Target, a protein adenylyltransferase from Methanomicrobiales (possibly one domain of it): MHAIIRKKIPEIARIAERRRVRRLGVFGSATSGRFDPVTSDIDFVVEFEPMAPAEHAEAYFGLAEDLARLFCREIDLVERSAIRNPFLRESMEETCKDVYVIA

Starting antibody Fv: VH: QVQLVQSGAEVKKPGSSVKVSCKASGGTFGVGEYSWVRQAPGQGLEYLGWIYSKLDVIKYNEKFKGRVTITADKSTSTAYMELSSLRSEDTAVYYCARDLYPSVPLDSSEYWGQGTMVTVSS VL: DVVMTQSPLSLPVTLGQPASISCRSSQSLLDKYGDTLLYWFQQRPGQSPRRLIYKASNRASGVPDRFSGSGSGTDFTLKISRVEAEDVGVYYCMQAASPNFTFGQGTKLEIK

The predicted pose of the binder on its target:
Amino acid sequence: MHAIIRKKIPEIARIAERRRVRRLGVFGSATSGRFDPVTSDIDFVVEFEPMAPAEHAEAYFGLAEDLARLFCREIDLVERSAIRNPFLRESMEETCKDVYVIA
Amino acid sequence: QVQLVQSGAEVKKPGSSVKVSCKASGGTFGVGEYSWVRQAPGQGLEYLGWIYSKLDVIKYNEKFKGRVTITADKSTSTAYMELSSLRSEDTAVYYCARDLYPSVPLDSSEYWGQGTMVTVSS
Amino acid sequence: DVVMTQSPLSLPVTLGQPASISCRSSQSLLDKYGDTLLYWFQQRPGQSPRRLIYKASNRASGVPDRFSGSGSGTDFTLKISRVEAEDVGVYYCMQAASPNFTFGQGTKLEIK
């Protein structure tokens, strides 16, 4: 996991708690050593606590906004529960690195 | 609003190949899966395969015995499907679909192209 | 391959009445995470398909409340509580429990 992400784990935790995140992981270039600190986006996979649809939308868009602001770059945010392809879900489980998990 | 625009109709001879493009436009081009489905005239849907390029994961329907190649170009937000060794049975409308997992959890996260008619005749 | 069998293949319905479409799989669609990997699609005349239901019972975004999915194991049902004119089209079930995703034959819904 690239140092730019590791250094911000405390701030990620505060954002995740505020947004009712159960689990947040990173994948893609941020975990492969090919990350460009100037140009690369950061790919996140998220699982939220159960909530009503309107709260869920606020949490999703708010999390994406908060992370984009924190890292000053584009963020791709995949919601784990919405992965409809089970083989993609398995590949994600094998390769992503957790940056926040609730206690 | 996201749209998937596919390349135009093609007429091909048996034994040749076809490559269909599917370009995403008009919205967020975040991480997503591209899938390909076909429909022969008057028939049901048949799955060809899918790609998720951020993880270098590709799966094909084994029915096609390696005749299908699916690729994606993130820089142009374009997916491609190539079907080789064409047969008359391959005459169909070919659809691309994309799932954005979900960059929009309350709105549609799935998008379909308009379809591309491929006719294989001698 | 997993075989998906739909019934009926043709479904004439009176406007405003309920409709029910069955789908049966040749093997269980339950995965190791407890999810049932069964999906419903709608294809209106002259249009591309769209997903209605994912994981047996969850409505996709923008799908009206009159659509519902149920079932588990190998037997599944799509219900439309009150058929509207815009519901005319062909409905497909699909399984994603095996690497080769497969569709049912389709059910053509028509207004009497």

Binder residues are tagged HC (heavy chain) or LC (light chain) and numbered sequentially along each chain. Untagged residues belong to the target. The structures are all modelled, so every effect on binding is a prediction rather than a measurement.

The site runs from a strand at Asp76 to Glu79, through a loop bearing Arg84 and Asn85, into a helix beginning with Pro86, Phe87 and Leu88. Phe27, Asp43 and a helix carrying His56 to Phe61 flank it. The HC covers the strand, loop and flanks, while the LC faces Arg84 to Glu90.

## Mutant 1

HC Ser109 to Leu replaces a CDR-H3 hydroxyl that hydrogen bonds to Arg84. With this change, binding is expected to decrease relative to the starting design, which is kept. No reliable pose emerges, so the new contacts are unknown. Leucine's inability to make that hydrogen bond is a plausible cause.

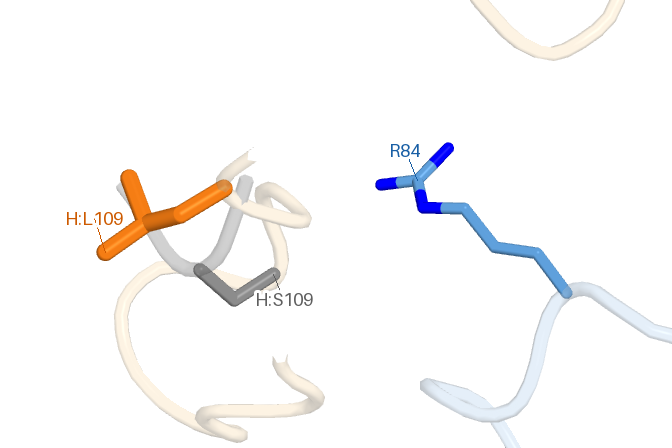
HC Ser109 to Leu beside Arg84, with the old side chain gray, the new one orange and the target blue. Each close-up shows one of several predicted models, with close polar atoms joined by dashes; the text counts only contacts that most of the models share.

## Mutant 2

LC Ala96 to Met lengthens a CDR-L3 side chain resting on Pro86. Predicted binding goes up sharply, and the change is carried forward. Methionine also rests on Pro86, while HC Val31 and HC Tyr101 lose Val78. A longer, flexible nonpolar chain may fill the space beside the proline better, though the contacts do not explain so large a gain.

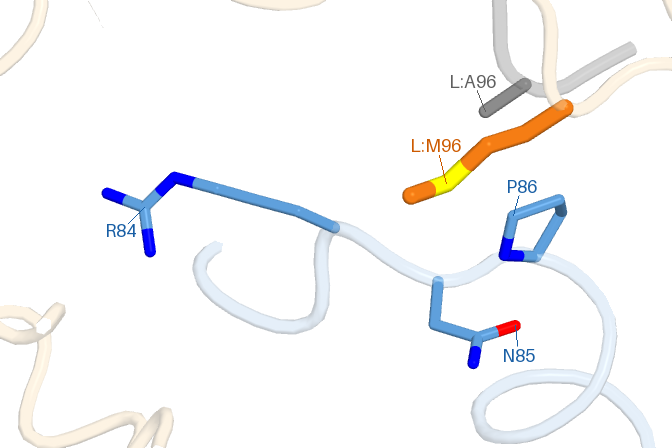
LC Ala96 to Met beside Arg84, Asn85 and Pro86.

## Mutant 3

LC Met96 to Phe puts a ring in place of the methionine against Pro86. In this binder, it is a predicted setback, so methionine stays. The ring touches Asn85 and Pro86, and the HC gains contacts with Asp76 and Val78. However, LC Pro99 loses Phe87, LC Phe101 loses Asn85 and HC Glu33 loses Leu88, suggesting that rigid bulk displaces its neighbours.

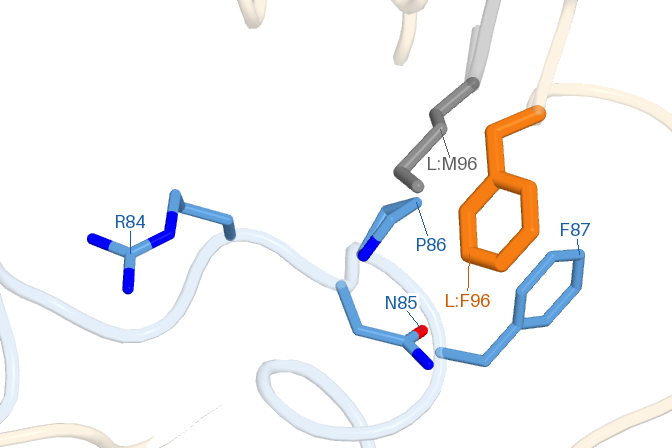
LC Met96 to Phe beside Arg84, Asn85, Pro86 and Phe87.

## Mutant 4

HC Tyr52 to Arg, HC Ser109 to Asn and LC Asp31 to Ile come together. The tyrosine lies against Phe27 and Leu88, the serine hydrogen bonds to Arg84, and the aspartate forms a salt bridge with Arg89. The best design so far is predicted to remain much the better binder. The mutant cannot be placed with confidence. Charge in a hydrophobic patch and disrupted polar contacts could each contribute.

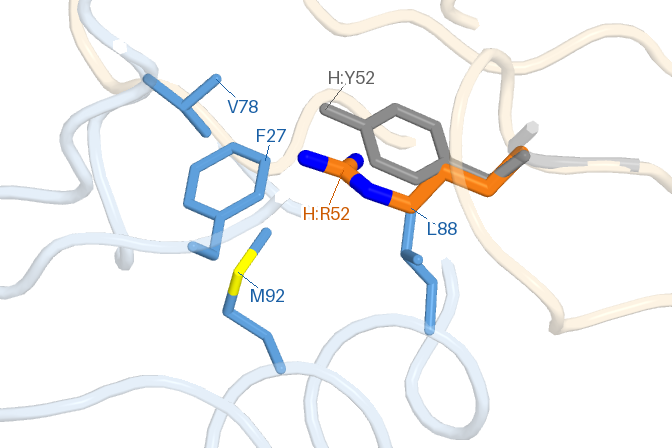
HC Tyr52 to Arg, laid onto the earlier design's pose, with Phe27, Val78, Leu88 and Met92.

## Mutant 5

LC Leu37 to Val shortens a CDR-L1 side chain touching Pro86. Modelled binding improves, and valine joins LC Met96 in the best design so far. It keeps Pro86, while LC Tyr33 gains a hydrogen bond to the Glu90 backbone and LC Met96 reaches Asn85. The smaller residue may let the LC settle closer to the helix.

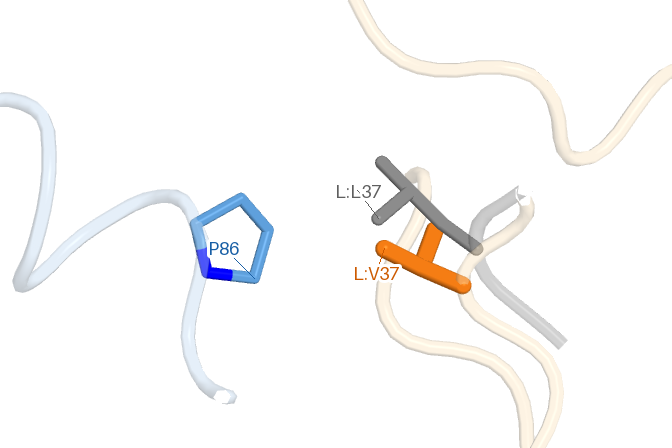
LC Leu37 to Val beside Pro86.

## Mutant 6

HC Pro105 to Leu alters a CDR-H3 residue with no lasting target contact. The prediction: probably a neutral change, and it is not kept. Leucine reaches His56, but HC Val104 loses Phe61, so the gain and loss may cancel.

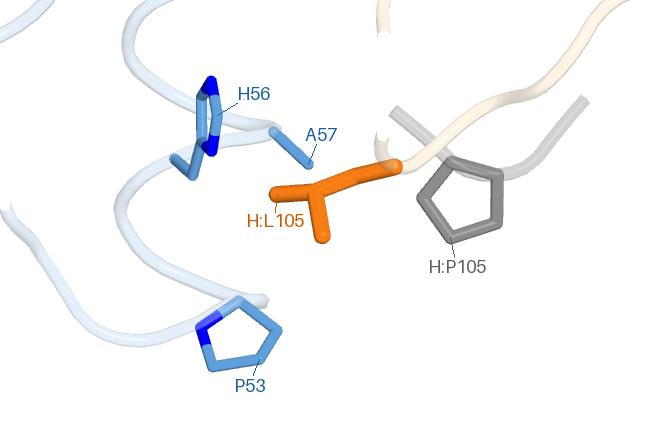
HC Pro105 to Leu near Pro53, His56 and Ala57.

## Mutant 7

HC Val31 to Leu, HC Pro102 to Val and HC Pro105 to Leu are combined. The valine grazes Asp76, HC Pro102 brushes Tyr60, Glu79, Ala82 and Arg84, and HC Pro105 has no regular partner. Binding is expected to increase over the best design so far, and all three are carried forward.

HC Leu31 meets Asp76, and HC Leu105 lies across His56, Ala57 and Tyr60. Backbone hydrogen bonding to Glu79 passes from HC Tyr101 to HC Val102 and HC Val104, the latter also gaining Ser81 and Ala82. Removing both prolines may let CDR-H3 fit the strand better, since proline is rigid and lacks a backbone NH. HC Leu105 alone is neutral, and no single change can be credited.

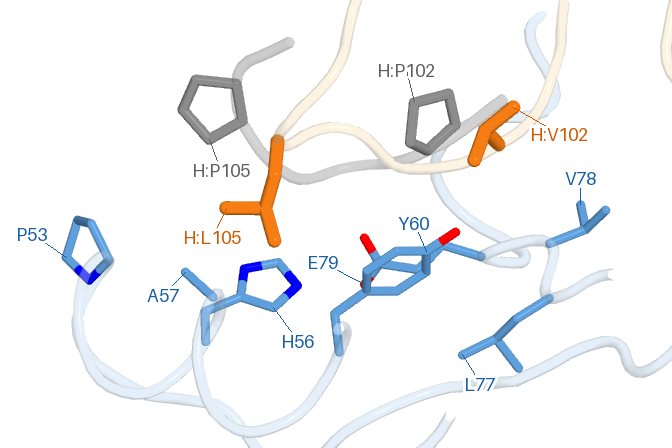
HC Pro105 to Leu and HC Pro102 to Val near His56, Ala57, Tyr60 and Glu79.

## Mutant 8

HC Ser53 to Pro changes a CDR-H2 residue with no consistent hold on the target. Predicted binding stays put, and serine remains. Proline finds no partner either. Shifts elsewhere, including HC Tyr52 gaining Met92 and HC Leu55 losing Ser91, apparently add up to little.

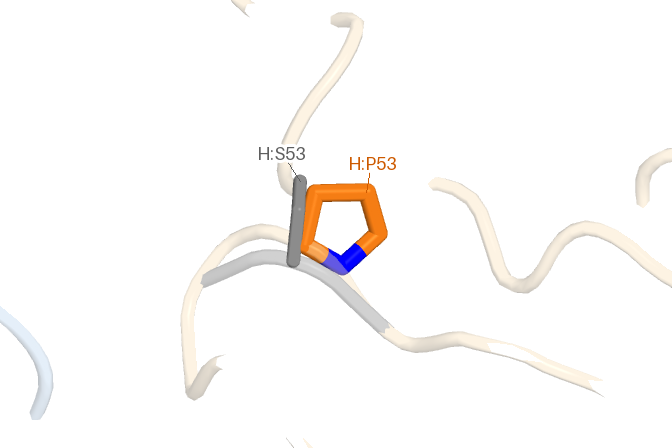
HC Ser53 to Pro, with no target residue close enough to draw.

## Mutant 9

HC Tyr101 to Gln, HC Asp107 to Gln and HC Ser108 to Glu all fall in CDR-H3. The tyrosine contacts Ala82, Ile83, Arg84 and Leu88, and the other two skim Arg84. Introduced together, they are predicted to be neutral and are set aside. HC Gln101 hydrogen bonds to the Arg84 and Asn85 backbones, perhaps offsetting the loss of HC Val104's hold on Glu79, Ser81 and Ala82. HC Gln107 has no stable contact, and HC Glu108 only skims Arg84.

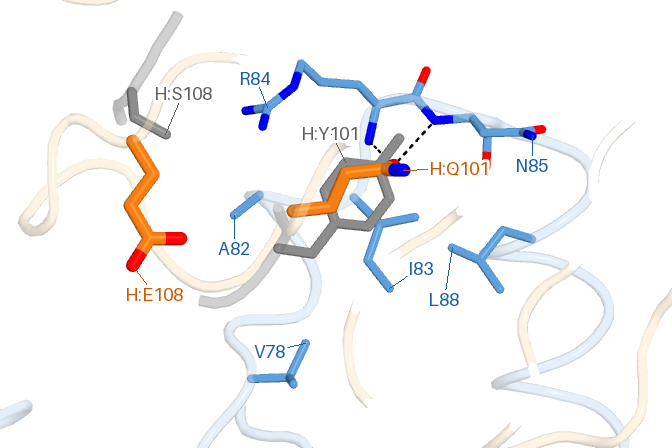
HC Tyr101 to Gln and HC Ser108 to Glu near Ala82, Ile83, Arg84, Asn85 and Leu88.

## Mutant 10

HC Thr28 to Asn swaps a CDR-H1 residue in faint contact with Asp76. The mutant is predicted to match the best design so far, which stands. Asparagine's contact is just as faint, suggesting that the position is too peripheral for this swap to matter.

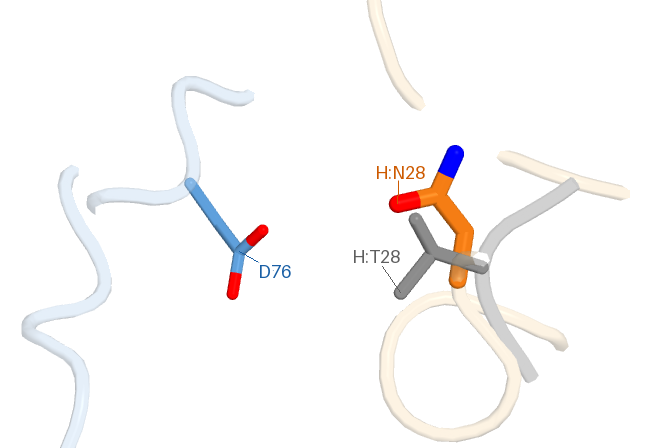
HC Thr28 to Asn near Asp76.

## Mutant 11

HC Ile58 to Val trims a CDR-H2 side chain that does not engage the target. Computed binding is unaffected, and isoleucine stays. Valine does not engage it either, so the missing carbon probably costs the interface nothing.

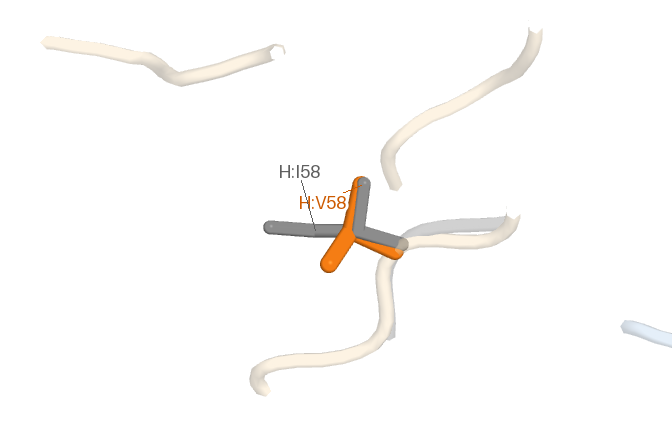
HC Ile58 to Val, with no target residue within drawing range.

## Mutant 12

HC Ser103 to Glu replaces a CDR-H3 serine that touches Tyr60 and hydrogen bonds to Glu79. The prediction: probably no difference in binding, so serine stays. Glutamate hydrogen bonds to Ser81, touches Ala82 and makes a backbone hydrogen bond with Glu79. Repulsion from the negative charge of Glu79 may offset these gains.

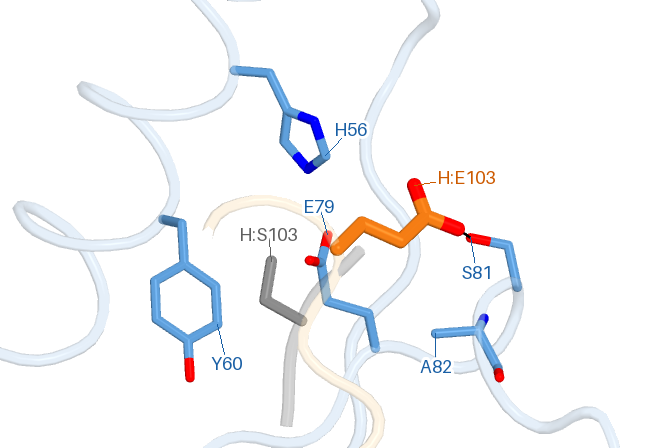
HC Ser103 to Glu among His56, Tyr60, Glu79, Ser81 and Ala82.

## Mutant 13

LC Tyr33 to Glu removes a CDR-L1 side chain that lies against Pro86, Arg89 and Glu93 and hydrogen bonds to Glu93 and the Glu90 backbone. Binding is expected to stay level, and tyrosine is retained. Glutamate still touches Arg89 and forms a salt bridge with Arg80, while LC Asp31 pairs with Arg89. Charge pairing seems to substitute for the tyrosine's contacts.

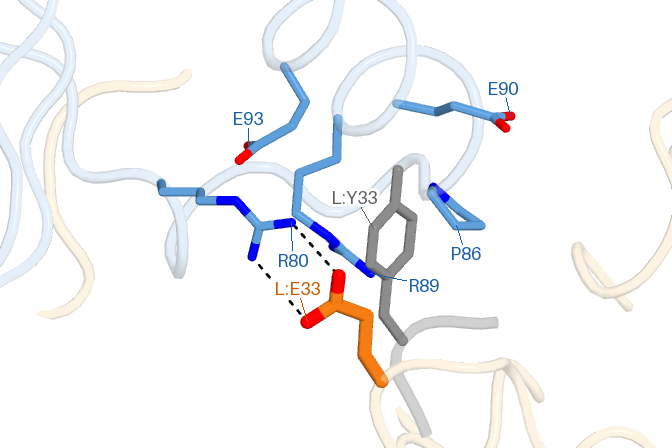
LC Tyr33 to Glu among Arg80, Pro86, Arg89, Glu90 and Glu93.

## Mutant 14

LC Phe101 to His changes a CDR-L3 ring set against Asn85 and Phe87. Predicted binding holds steady, and phenylalanine stays. The smaller, more polar histidine only grazes both residues. A new backbone hydrogen bond from HC Leu100 to Arg84, and LC Asp31 meeting Pro86, may compensate.

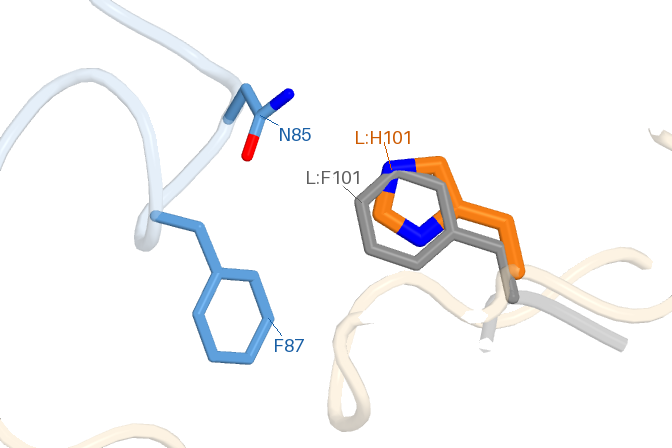
LC Phe101 to His beside Asn85 and Phe87.

## Mutant 15

HC Tyr101 to Trp, HC Leu105 to Tyr and LC Phe101 to His are combined. The old residues contact, respectively, Ala82 to Arg84 plus Leu88; His56, Ala57 and Tyr60; and Asn85 and Phe87. The set is a large predicted setback and is dropped.

HC Trp101 keeps the old contacts except Arg84. HC Tyr105 hydrogen bonds to His56 and reaches Pro53 but leaves Ala57 and Tyr60. LC His101 again grazes its partners. Since histidine alone is neutral, one or both larger HC rings probably fit poorly, at least in this combination.

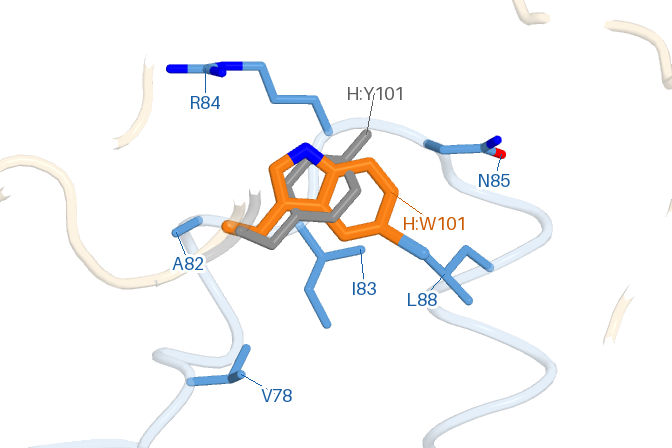
HC Tyr101 to Trp among Val78, Ala82, Ile83, Arg84, Asn85 and Leu88.

## Mutant 16

HC Tyr101 to Gln, now alone, removes the ring from Ala82, Ile83, Arg84 and Leu88. The best design so far is expected to be matched as a binder, and it keeps its tyrosine. Glutamine touches Ile83 and Arg84 and again hydrogen bonds to the Arg84 and Asn85 backbones. As in mutant 9, polar bonds appear to repay lost packing.

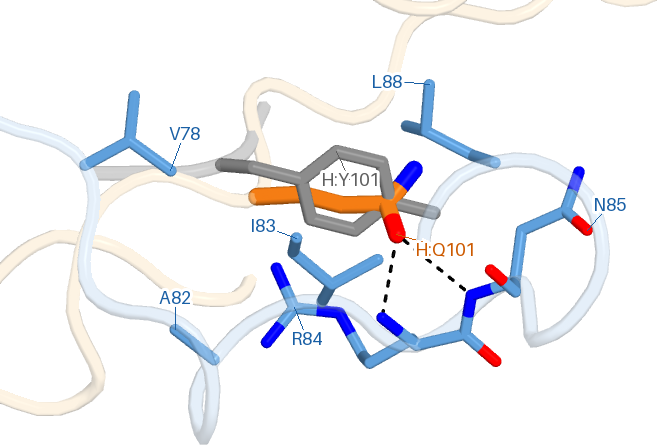
HC Tyr101 to Gln among Val78, Ala82, Ile83, Arg84, Asn85 and Leu88.

## Mutant 17

LC Lys55 to Leu removes a CDR-L2 charge that lightly touches Ser81 and Arg84. Modelled binding is unchanged, and lysine stays. Leucine leans on Arg84 and LC Asp31 gains Pro86, but this extra packing apparently adds little.

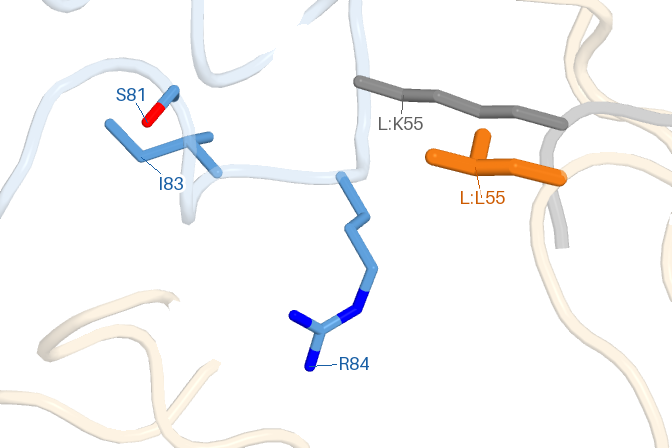
LC Lys55 to Leu near Ser81, Ile83 and Arg84.

## Mutant 18

HC Leu31 to His, HC Glu33 to Thr and LC Asp35 to Arg come together. The leucine touches Asp76, the glutamate hydrogen bonds to Asn85, and the aspartate brushes Arg89. The prediction: probably a worse binder, so none is kept.

HC His31 hydrogen bonds to Asp76, but HC Thr33 hardly reaches Asn85. LC Arg35 hydrogen bonds to the Ile83 and Arg84 backbones while sitting near the positive Arg89. LC Tyr39 loses its bond to Arg84, and LC Met96 loses Pro86. These losses and the repulsion may outweigh the new bonds, though the changes cannot be separated.

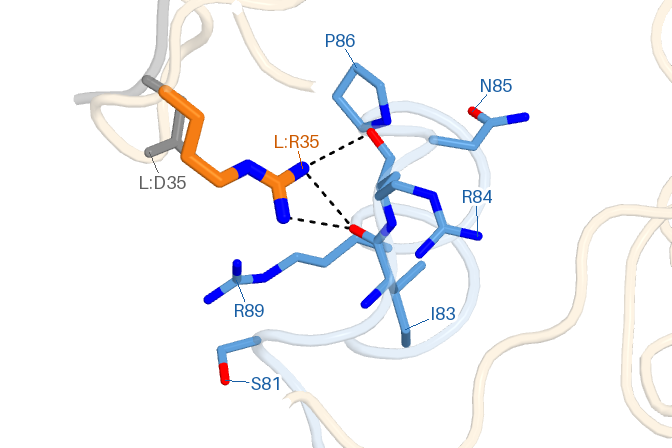
LC Asp35 to Arg near Ile83, Arg84, Pro86 and Arg89.

## The resulting design

The best design overall is mutant 7, predicted to bind far better than the start, with a confidently modelled interface. It carries LC Ala96 to Met, LC Leu37 to Val, HC Val31 to Leu, HC Pro102 to Val and HC Pro105 to Leu.

Final sequence: VH: QVQLVQSGAEVKKPGSSVKVSCKASGGTFGLGEYSWVRQAPGQGLEYLGWIYSKLDVIKYNEKFKGRVTITADKSTSTAYMELSSLRSEDTAVYYCARDLYVSVLLDSSEYWGQGTMVTVSS VL: DVVMTQSPLSLPVTLGQPASISCRSSQSLLDKYGDTVLYWFQQRPGQSPRRLIYKASNRASGVPDRFSGSGSGTDFTLKISRVEAEDVGVYYCMQMASPNFTFGQGTKLEIK

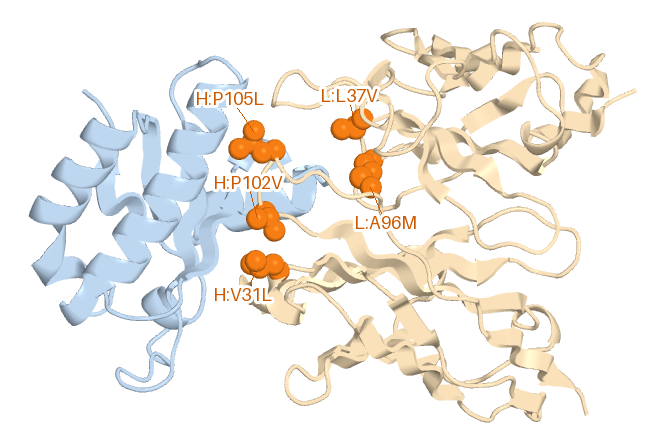
The whole final complex, with the target pale blue, the binder pale orange and side chains that differ from the start as orange spheres.

## What this target wants

The predictions favor well-sized nonpolar side chains around Pro86: flexible methionine at LC 96 and compact valine at LC 37. They also favor, as a set, leucine at HC 31, a backbone at HC 102 able to bond with Glu79, and leucine at HC 105 against the His56 helix.

The favored design meets Arg84 and Asn85 with polar partners (HC Asp99, HC Ser109, HC Glu33 and LC Tyr39). It covers Phe27, Phe87 and Leu88 with HC Trp50, HC Tyr52 and HC Leu55, and pairs HC Lys54 with Asp43 and Asp76. Glutamine at HC 101, glutamate at LC 33 and histidine at LC 101 are each tolerated without predicted gain, as are the peripheral swaps at HC 28, 53 and 58.

The predictions argue against phenylalanine at LC 96 and leucine at HC 109. From combined changes only, they also caution against arginine at HC 52 or LC 35, shortening HC Glu33, and larger rings at HC 101 and HC 105.